Engineer: The surface this minibinder covers is a helix and nearby loops on the bacterial toxin RelE, where lysines and arginines surround small alanines, a tryptophan and a methionine.

The target sequence is: MSDLVEVCVGKTFRVFMTKGVAKRFDKTDAKERARCRAWMMRFAEDGHELLDDTKLKNEGHFSTGDKAGTKVAVWAFKAWQLRVYGGVVPGNIFVCTEIDDSKKQNSADRDLLKAAAKKLAPYL

The starting binder, 93 residues long, is: GLEQAVLELIDDDELRELRAFDPASLRLYERFLRRNQGYFDYLQRWRERVRGGGRRARRAVARAMEAFFESLLQQFYRILNFHRRRQRARAAQ

A model of the two together, with the target as the first chain:
């Protein structure tokens, strides 16, 4: 937990970032950051149900890289070209584990999705 | 101004919905703008005062601006969701 920065707390979830993601997130465009944070707060309050795919998208299940072949759903918070990847872990916690602040295409980068899932393993 | 900042925080679909607000939703939107105008003006003046100043002062106002933009979008979305519920109710009839 010392590697995590708390982003927001709501009725349903607590949202964190790894220190690496938080550092890069702090350097993103202010309006993209504000919009992305708004979706994280909405998610923390009400879960994903009130957020459409342009704001928070389930990108599918990816391997965490453990021996058991565990897979986790990787989600993306989206604002213009900013993507923040992560997933839900035990305790109603969302951990953001990857970030792409220069996304120019609509499709998610598969390598980043795989990395996001692998980085969730310590928190499962 | 404030409304331009709001328009820059929303996407094209959200803008189209805003332009189609019914009178009740439009009244909520106009009140939202009035309620936030004073703080927006304050933050803009603060940002100008620290423009040539030290890094700590510039970061402080940047953080306040970010928090304010997040708040603006949350408030806007409450109004947008009000409008969407009204549109769904009409479509069901």

How do they fit together?

Analyst: Structures and outcomes here all come from a computer model's predictions, with nothing measured in a lab. The binder's fourth helix lays E66, F69, E70, L73, Q74 and Y77 along the target helix. Nearer the binder's N-terminus, E8, L9, D11 and E14 meet the target's positively charged K31, R35 and K55.

Engineer: What does F69A, on the fourth helix, do?

Analyst: The modelled interface improves. The phenylalanine rests against target K31, whereas alanine only grazes target A34. Contacts shift elsewhere too: binder D11 gains a salt bridge to target K55, and binder E14 loses one to target R35. Removing the ring may let the helix settle differently. This swap is carried forward.

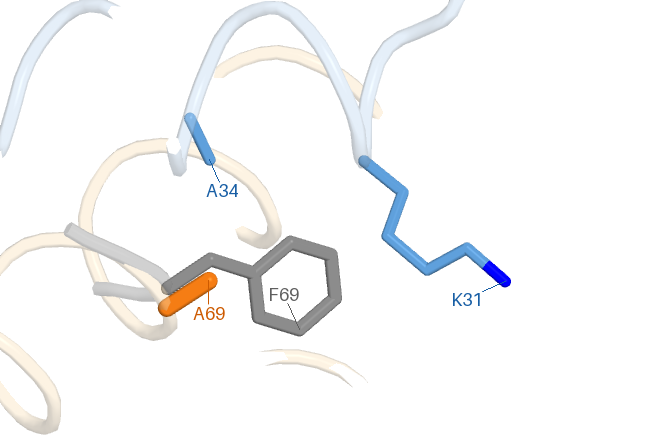
F69A beside target K31 and A34, with the old side chain gray, the new one orange and target residues blue. In every panel, a dashed line is a polar contact in that particular model; a bond that most other predictions lack is treated as absent in the text.

Engineer: On that background, what about E14K/A69V?

Analyst: It is a far poorer predicted binder, with no reliable placement on the target. E14, on the binder's second helix, pairs with target K55, so a lysine would probably be repelled. Valine also restores some bulk at position 69, and either swap could be responsible.

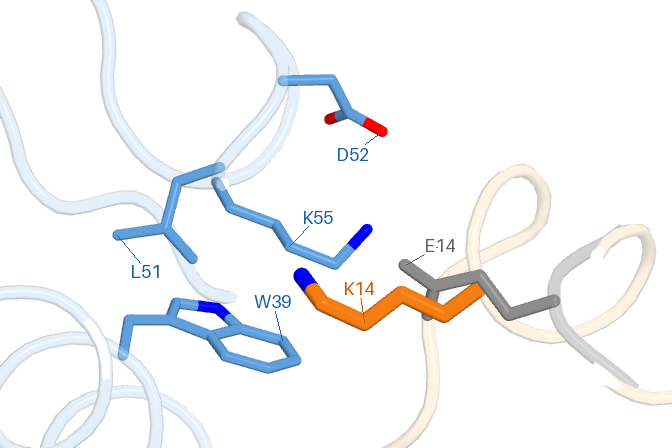
E14K overlaid on the earlier pose, near target W39, D52 and K55.

Engineer: How does E70W/R85H fare, with both swaps on the fourth helix?

Analyst: The modelled interface deteriorates sharply, and the pose becomes uncertain. Binder E70 forms a salt bridge with target R37, while binder R85 pairs with target D46 and leans on L50. Tryptophan and a mostly neutral histidine are unlikely to replace those charge pairs, though their effects can't be separated.

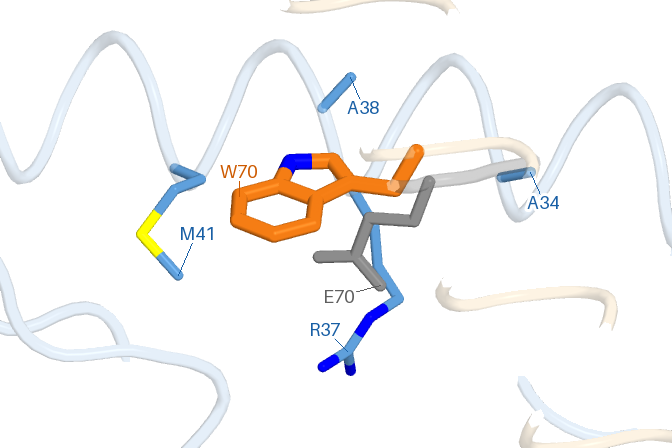
E70W among target A34, R37, A38 and M41.

Engineer: And Q74L, midway along that helix?

Analyst: That gives a much poorer predicted binder. The glutamine lies against target M41, but with leucine no dependable complex emerges. Leucine ordinarily suits a methionine neighbor, so the contacts don't explain this result.

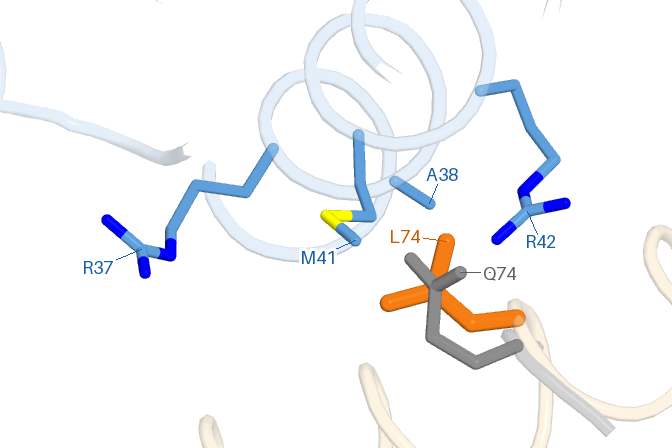
Q74L superimposed on the earlier pose, with target R37, A38, M41 and R42.

Engineer: What happens next door with L73I?

Analyst: The modelled interface deteriorates greatly. Leucine sits against target A38, and the isoleucine variant has no clear docking position. Isoleucine is equally greasy but branches closer to the backbone, so it may fit the helix or this shallow surface less well.

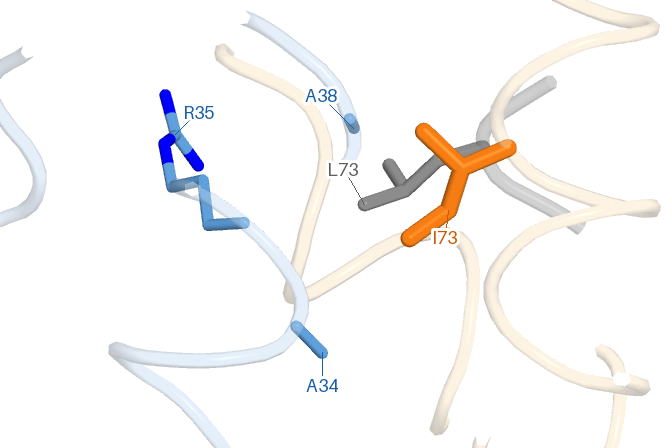
L73I facing target A34, R35 and A38.

Engineer: What about R88W, toward the binder's C-terminus?

Analyst: It is a poorer predicted binder, and its placement is uncertain. The arginine makes a salt bridge and a backbone hydrogen bond with target E49, and touches L50 beside it. Tryptophan cannot supply the positive charge that this acidic spot seems to favor.

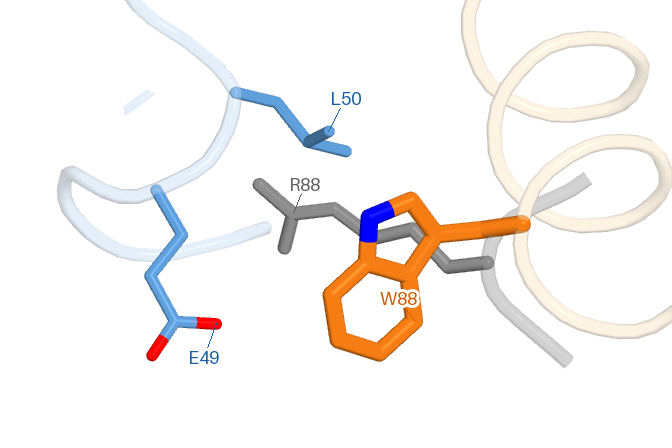
R88W next to target E49 and L50.

Engineer: How does L9Y/I10F do, where the first helix runs into a loop?

Analyst: The modelled interface deteriorates. Binder L9 rests on target W80, while tyrosine instead lies against target K31 and hydrogen-bonds through its backbone to R35. Position 10 makes only glancing contact either way. Farther off, binder N81 and R84 lose hydrogen bonds to the target, so the larger rings may shift the whole binder.

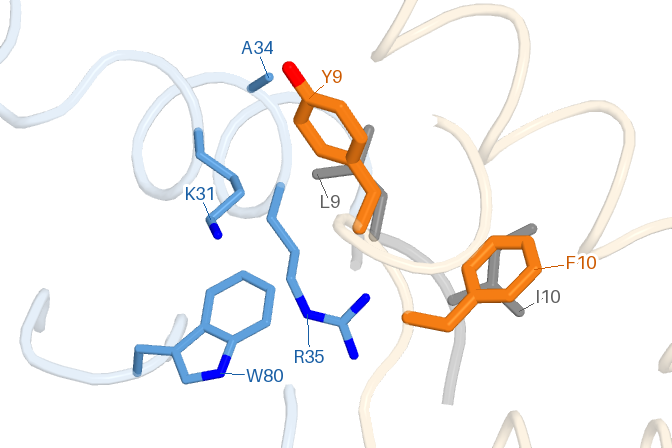
L9Y/I10F with target K31, A34, R35 and W80.

Engineer: And D11Y, in the same loop?

Analyst: The result is a far poorer predicted binder, without a settled pose. The aspartate bridges target R35 and K55. A bulky, neutral tyrosine presumably gives up that attraction.

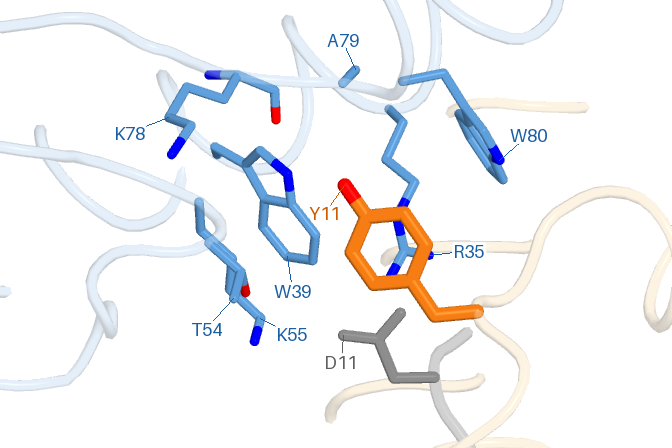
D11Y amid target residues including R35, W39, K55 and W80.

Engineer: What comes of E8L/R84A, on the first and fourth helices?

Analyst: The modelled interface deteriorates severely, leaving no trustworthy arrangement. Binder E8 pairs with target K31, and binder R84 lies on target L50 and hydrogen-bonds to its backbone. Neither new side chain can make such polar contacts, but which loss matters more is unclear.

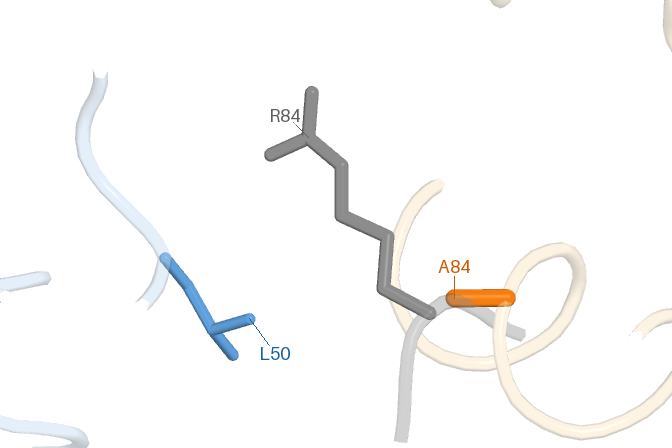
R84A laid over the earlier pose, beside target L50.

Engineer: Suppose the step is D11Q/E66I?

Analyst: It is a much poorer predicted binder and cannot be placed reliably. Binder D11 pairs with target R35 and K55, while binder E66 pairs with target R33 and touches A34. Removing two negative charges opposite this basic surface is a likely cause.

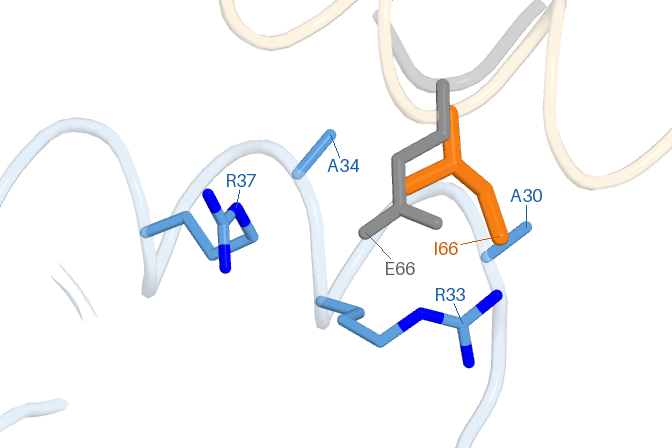
E66I overlaid on the earlier pose, with target A30, R33, A34 and R37.

Engineer: What does E70T do?

Analyst: The modelled interface improves. Glutamate's salt bridge to target R37 gives way to a threonine that hydrogen-bonds to the backbone of target A34 and nestles against R37 and A38. A short polar side chain seems to suit the backbone left accessible by these alanines. Binder E14 and L73 also regain contact with target R35, although binder D11 loses target K55. The best design so far now carries F69A/E70T.

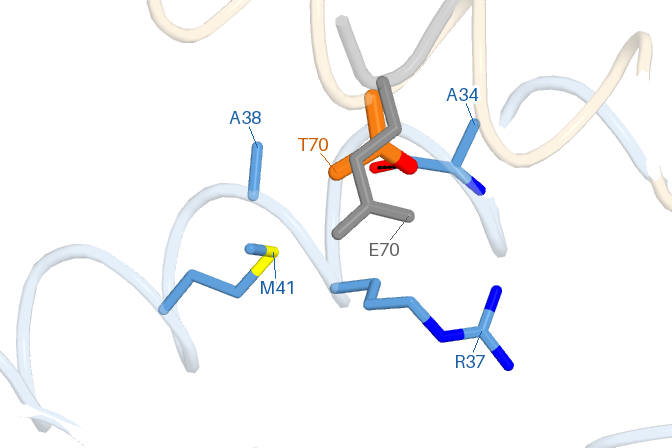
E70T among target A34, R37, A38 and M41.

Engineer: From there, how does the loop swap I10Q fare?

Analyst: It makes a far poorer predicted binder with an unresolved pose. Isoleucine only brushes target R35 and W80, so direct contacts explain little. It might help hold the binder's loop in shape.

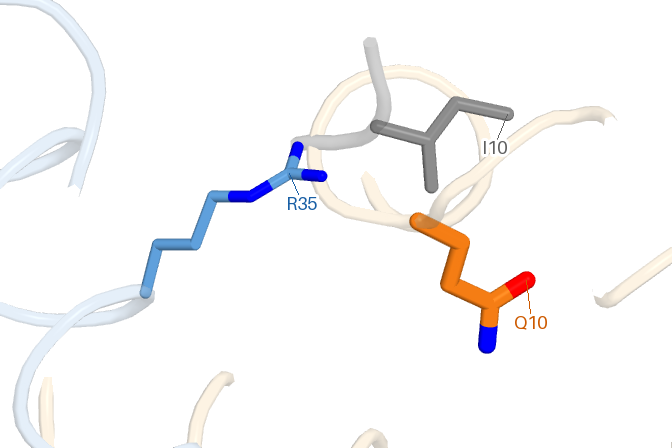
I10Q near target R35.

Engineer: And E8Q/E66A?

Analyst: The modelled interface deteriorates steeply. Position 8 skims target K31 and W80 both before and after. Binder E66, however, has salt bridges to target R33 and R37, whereas alanine merely grazes A34. That points toward position 66, although the paired swap doesn't isolate it.

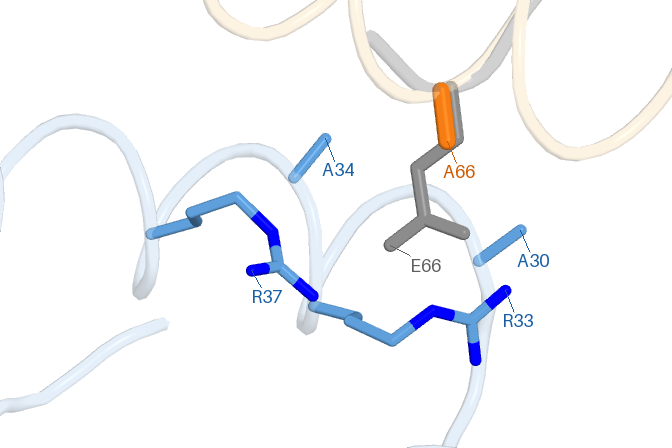
E66A opposite target A30, R33, A34 and R37.

Engineer: What about E14W/Y77E?

Analyst: This is a much poorer predicted binder, lacking a dependable pose. Binder E14 pairs with target R35 and K55. Binder Y77 lies against target W39, R42 and K55, hydrogen-bonding to that lysine. The step removes both a well-placed charge and a well-packed ring, and either loss could matter.

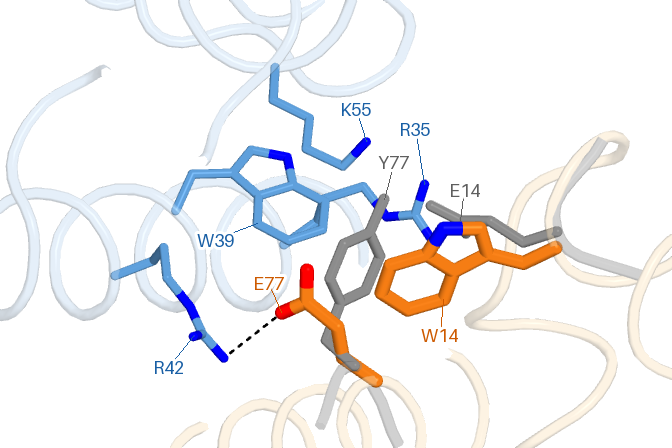
E14W/Y77E with target R35, W39, R42 and K55.

Engineer: How does L9Q do?

Analyst: The modelled interface deteriorates heavily, and the docking becomes unclear. In the best design so far, L9 rests on target K31 and its backbone hydrogen-bonds to R35. Glutamine keeps that backbone, so the likelier loss is greasy contact with the lysine's hydrocarbon stem.

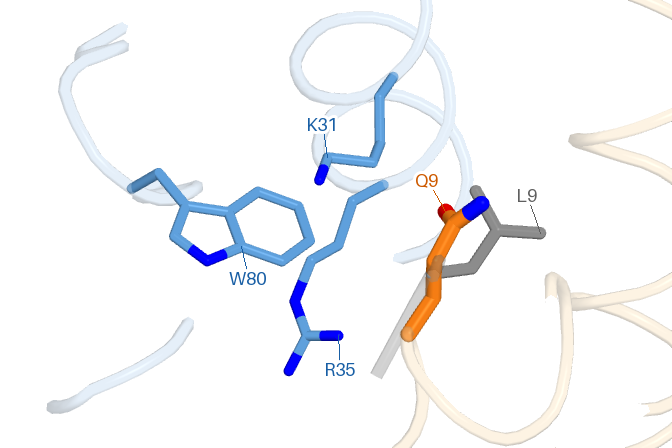
L9Q beside target K31, R35 and W80.

Engineer: Back on the fourth helix, what does T70L give?

Analyst: A far poorer predicted binder, with no convincing placement. Leucine lacks the hydroxyl for threonine's hydrogen bond to the target A34 backbone, and may crowd R37 and A38. The tryptophan variant fits the idea that greasy bulk is unwelcome here, though it carries a second swap.

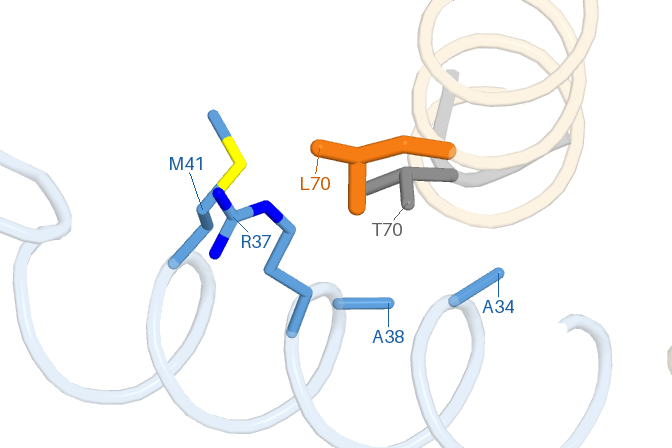
T70L facing target A34, R37, A38 and M41.

Engineer: What happens with Q74L/Y77H?

Analyst: The modelled interface improves greatly. Where glutamine meets only target M41, leucine spreads across A38, M41 and R42. Histidine keeps tyrosine's packing against target W39, R42 and K55, and trades the hydrogen bond to K55 for bonds to R42 and the L50 backbone. The gain comes despite binder R78 now approaching the like-charged target R42. Both swaps are kept.

Q74L fares badly alongside E70 and Y77, so its effect appears to depend on its neighbors. The smaller T70, H77 or both may let it seat, but neither new swap can take the credit alone.

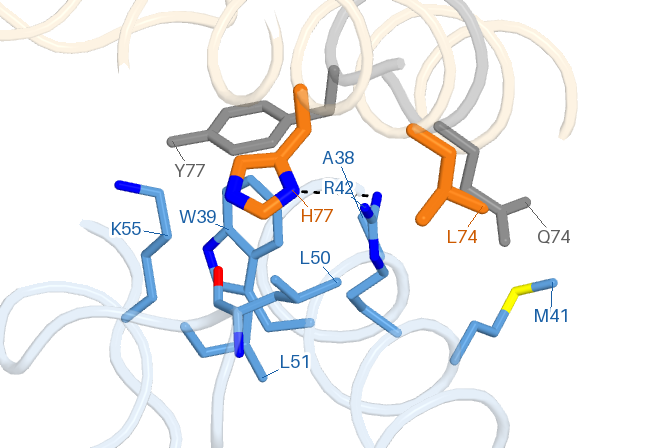
Q74L/Y77H against target A38, W39, M41, R42, L50 and K55.

Engineer: With those in place, what about L73R/L74M?

Analyst: It is a much poorer predicted binder whose pose is in doubt. Binder L73 lies on target R35 and A38, so arginine would bring positive charge toward a basic neighbor. The more flexible methionine might also cover target A38, M41 and R42 less snugly than L74. Their shares of the loss are unknown.

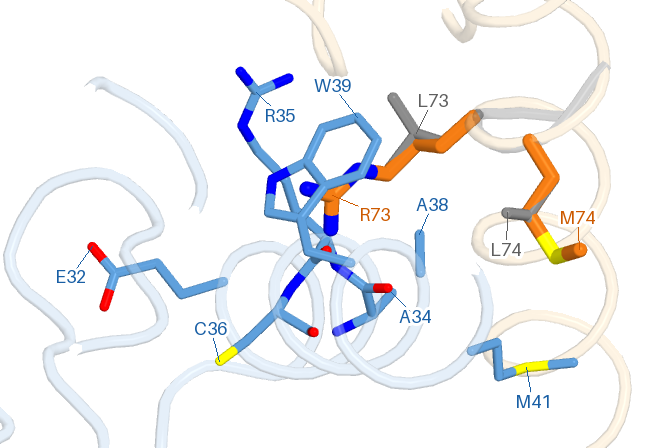
L73R/L74M superimposed on the earlier pose, near target R35, A38, W39 and M41.

Engineer: And L9E?

Analyst: The modelled interface deteriorates sharply, with no reliable complex. Glutamate could in principle pair with target K31 or R35, but it sacrifices leucine's nonpolar contact with K31. Together with L9Q, this suggests the position needs a hydrophobic side chain even amid positive charges.

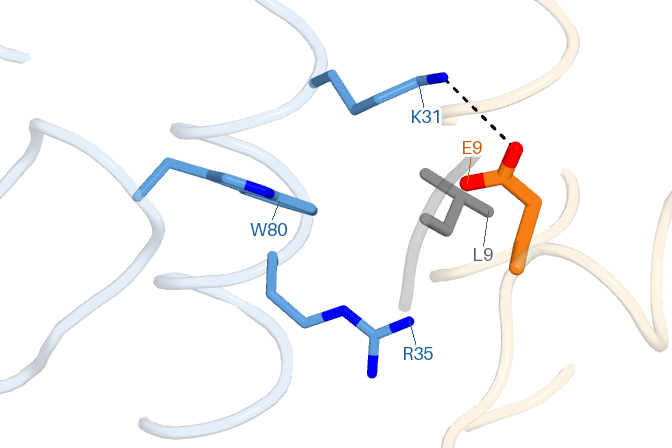
L9E beside target K31, R35 and W80.

Engineer: Which design comes out best overall?

Analyst: The one carrying F69A/E70T/Q74L/Y77H. It is a far better predicted binder than the start, and its interface is modelled with confidence.

Its sequence is: GLEQAVLELIDDDELRELRAFDPASLRLYERFLRRNQGYFDYLQRWRERVRGGGRRARRAVARAMEAFATSLLLQFHRILNFHRRRQRARAAQ

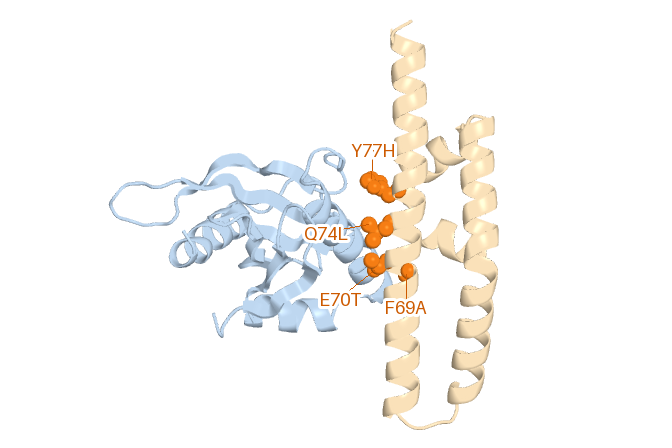
The whole final complex, with the target pale blue, the binder pale orange and side chains that differ from the start as orange spheres.

Engineer: So what does this target want from a binder?

Analyst: The predictions favor a closely fitting helix across target A34, A38, M41 and R42. On the binder, that means a small alanine at 69, a short hydrogen-bonding threonine at 70, leucine at 73, and leucine at 74 together with histidine at 77. Around that core they favor acidic side chains at 11, 14 and 66, facing target R35, K55, R33 and R37, along with nonaromatic hydrophobic residues at 9 and 10. Arginine is also preferred to tryptophan at 88.

They disfavor neutralizing or reversing those acids, making 9 or 10 polar, adding greasy bulk at 69 or 70, and even changing the branching at 73. Several of these preferences rest on paired swaps, and position 74 shows that a side chain's predicted value can depend on its neighbors.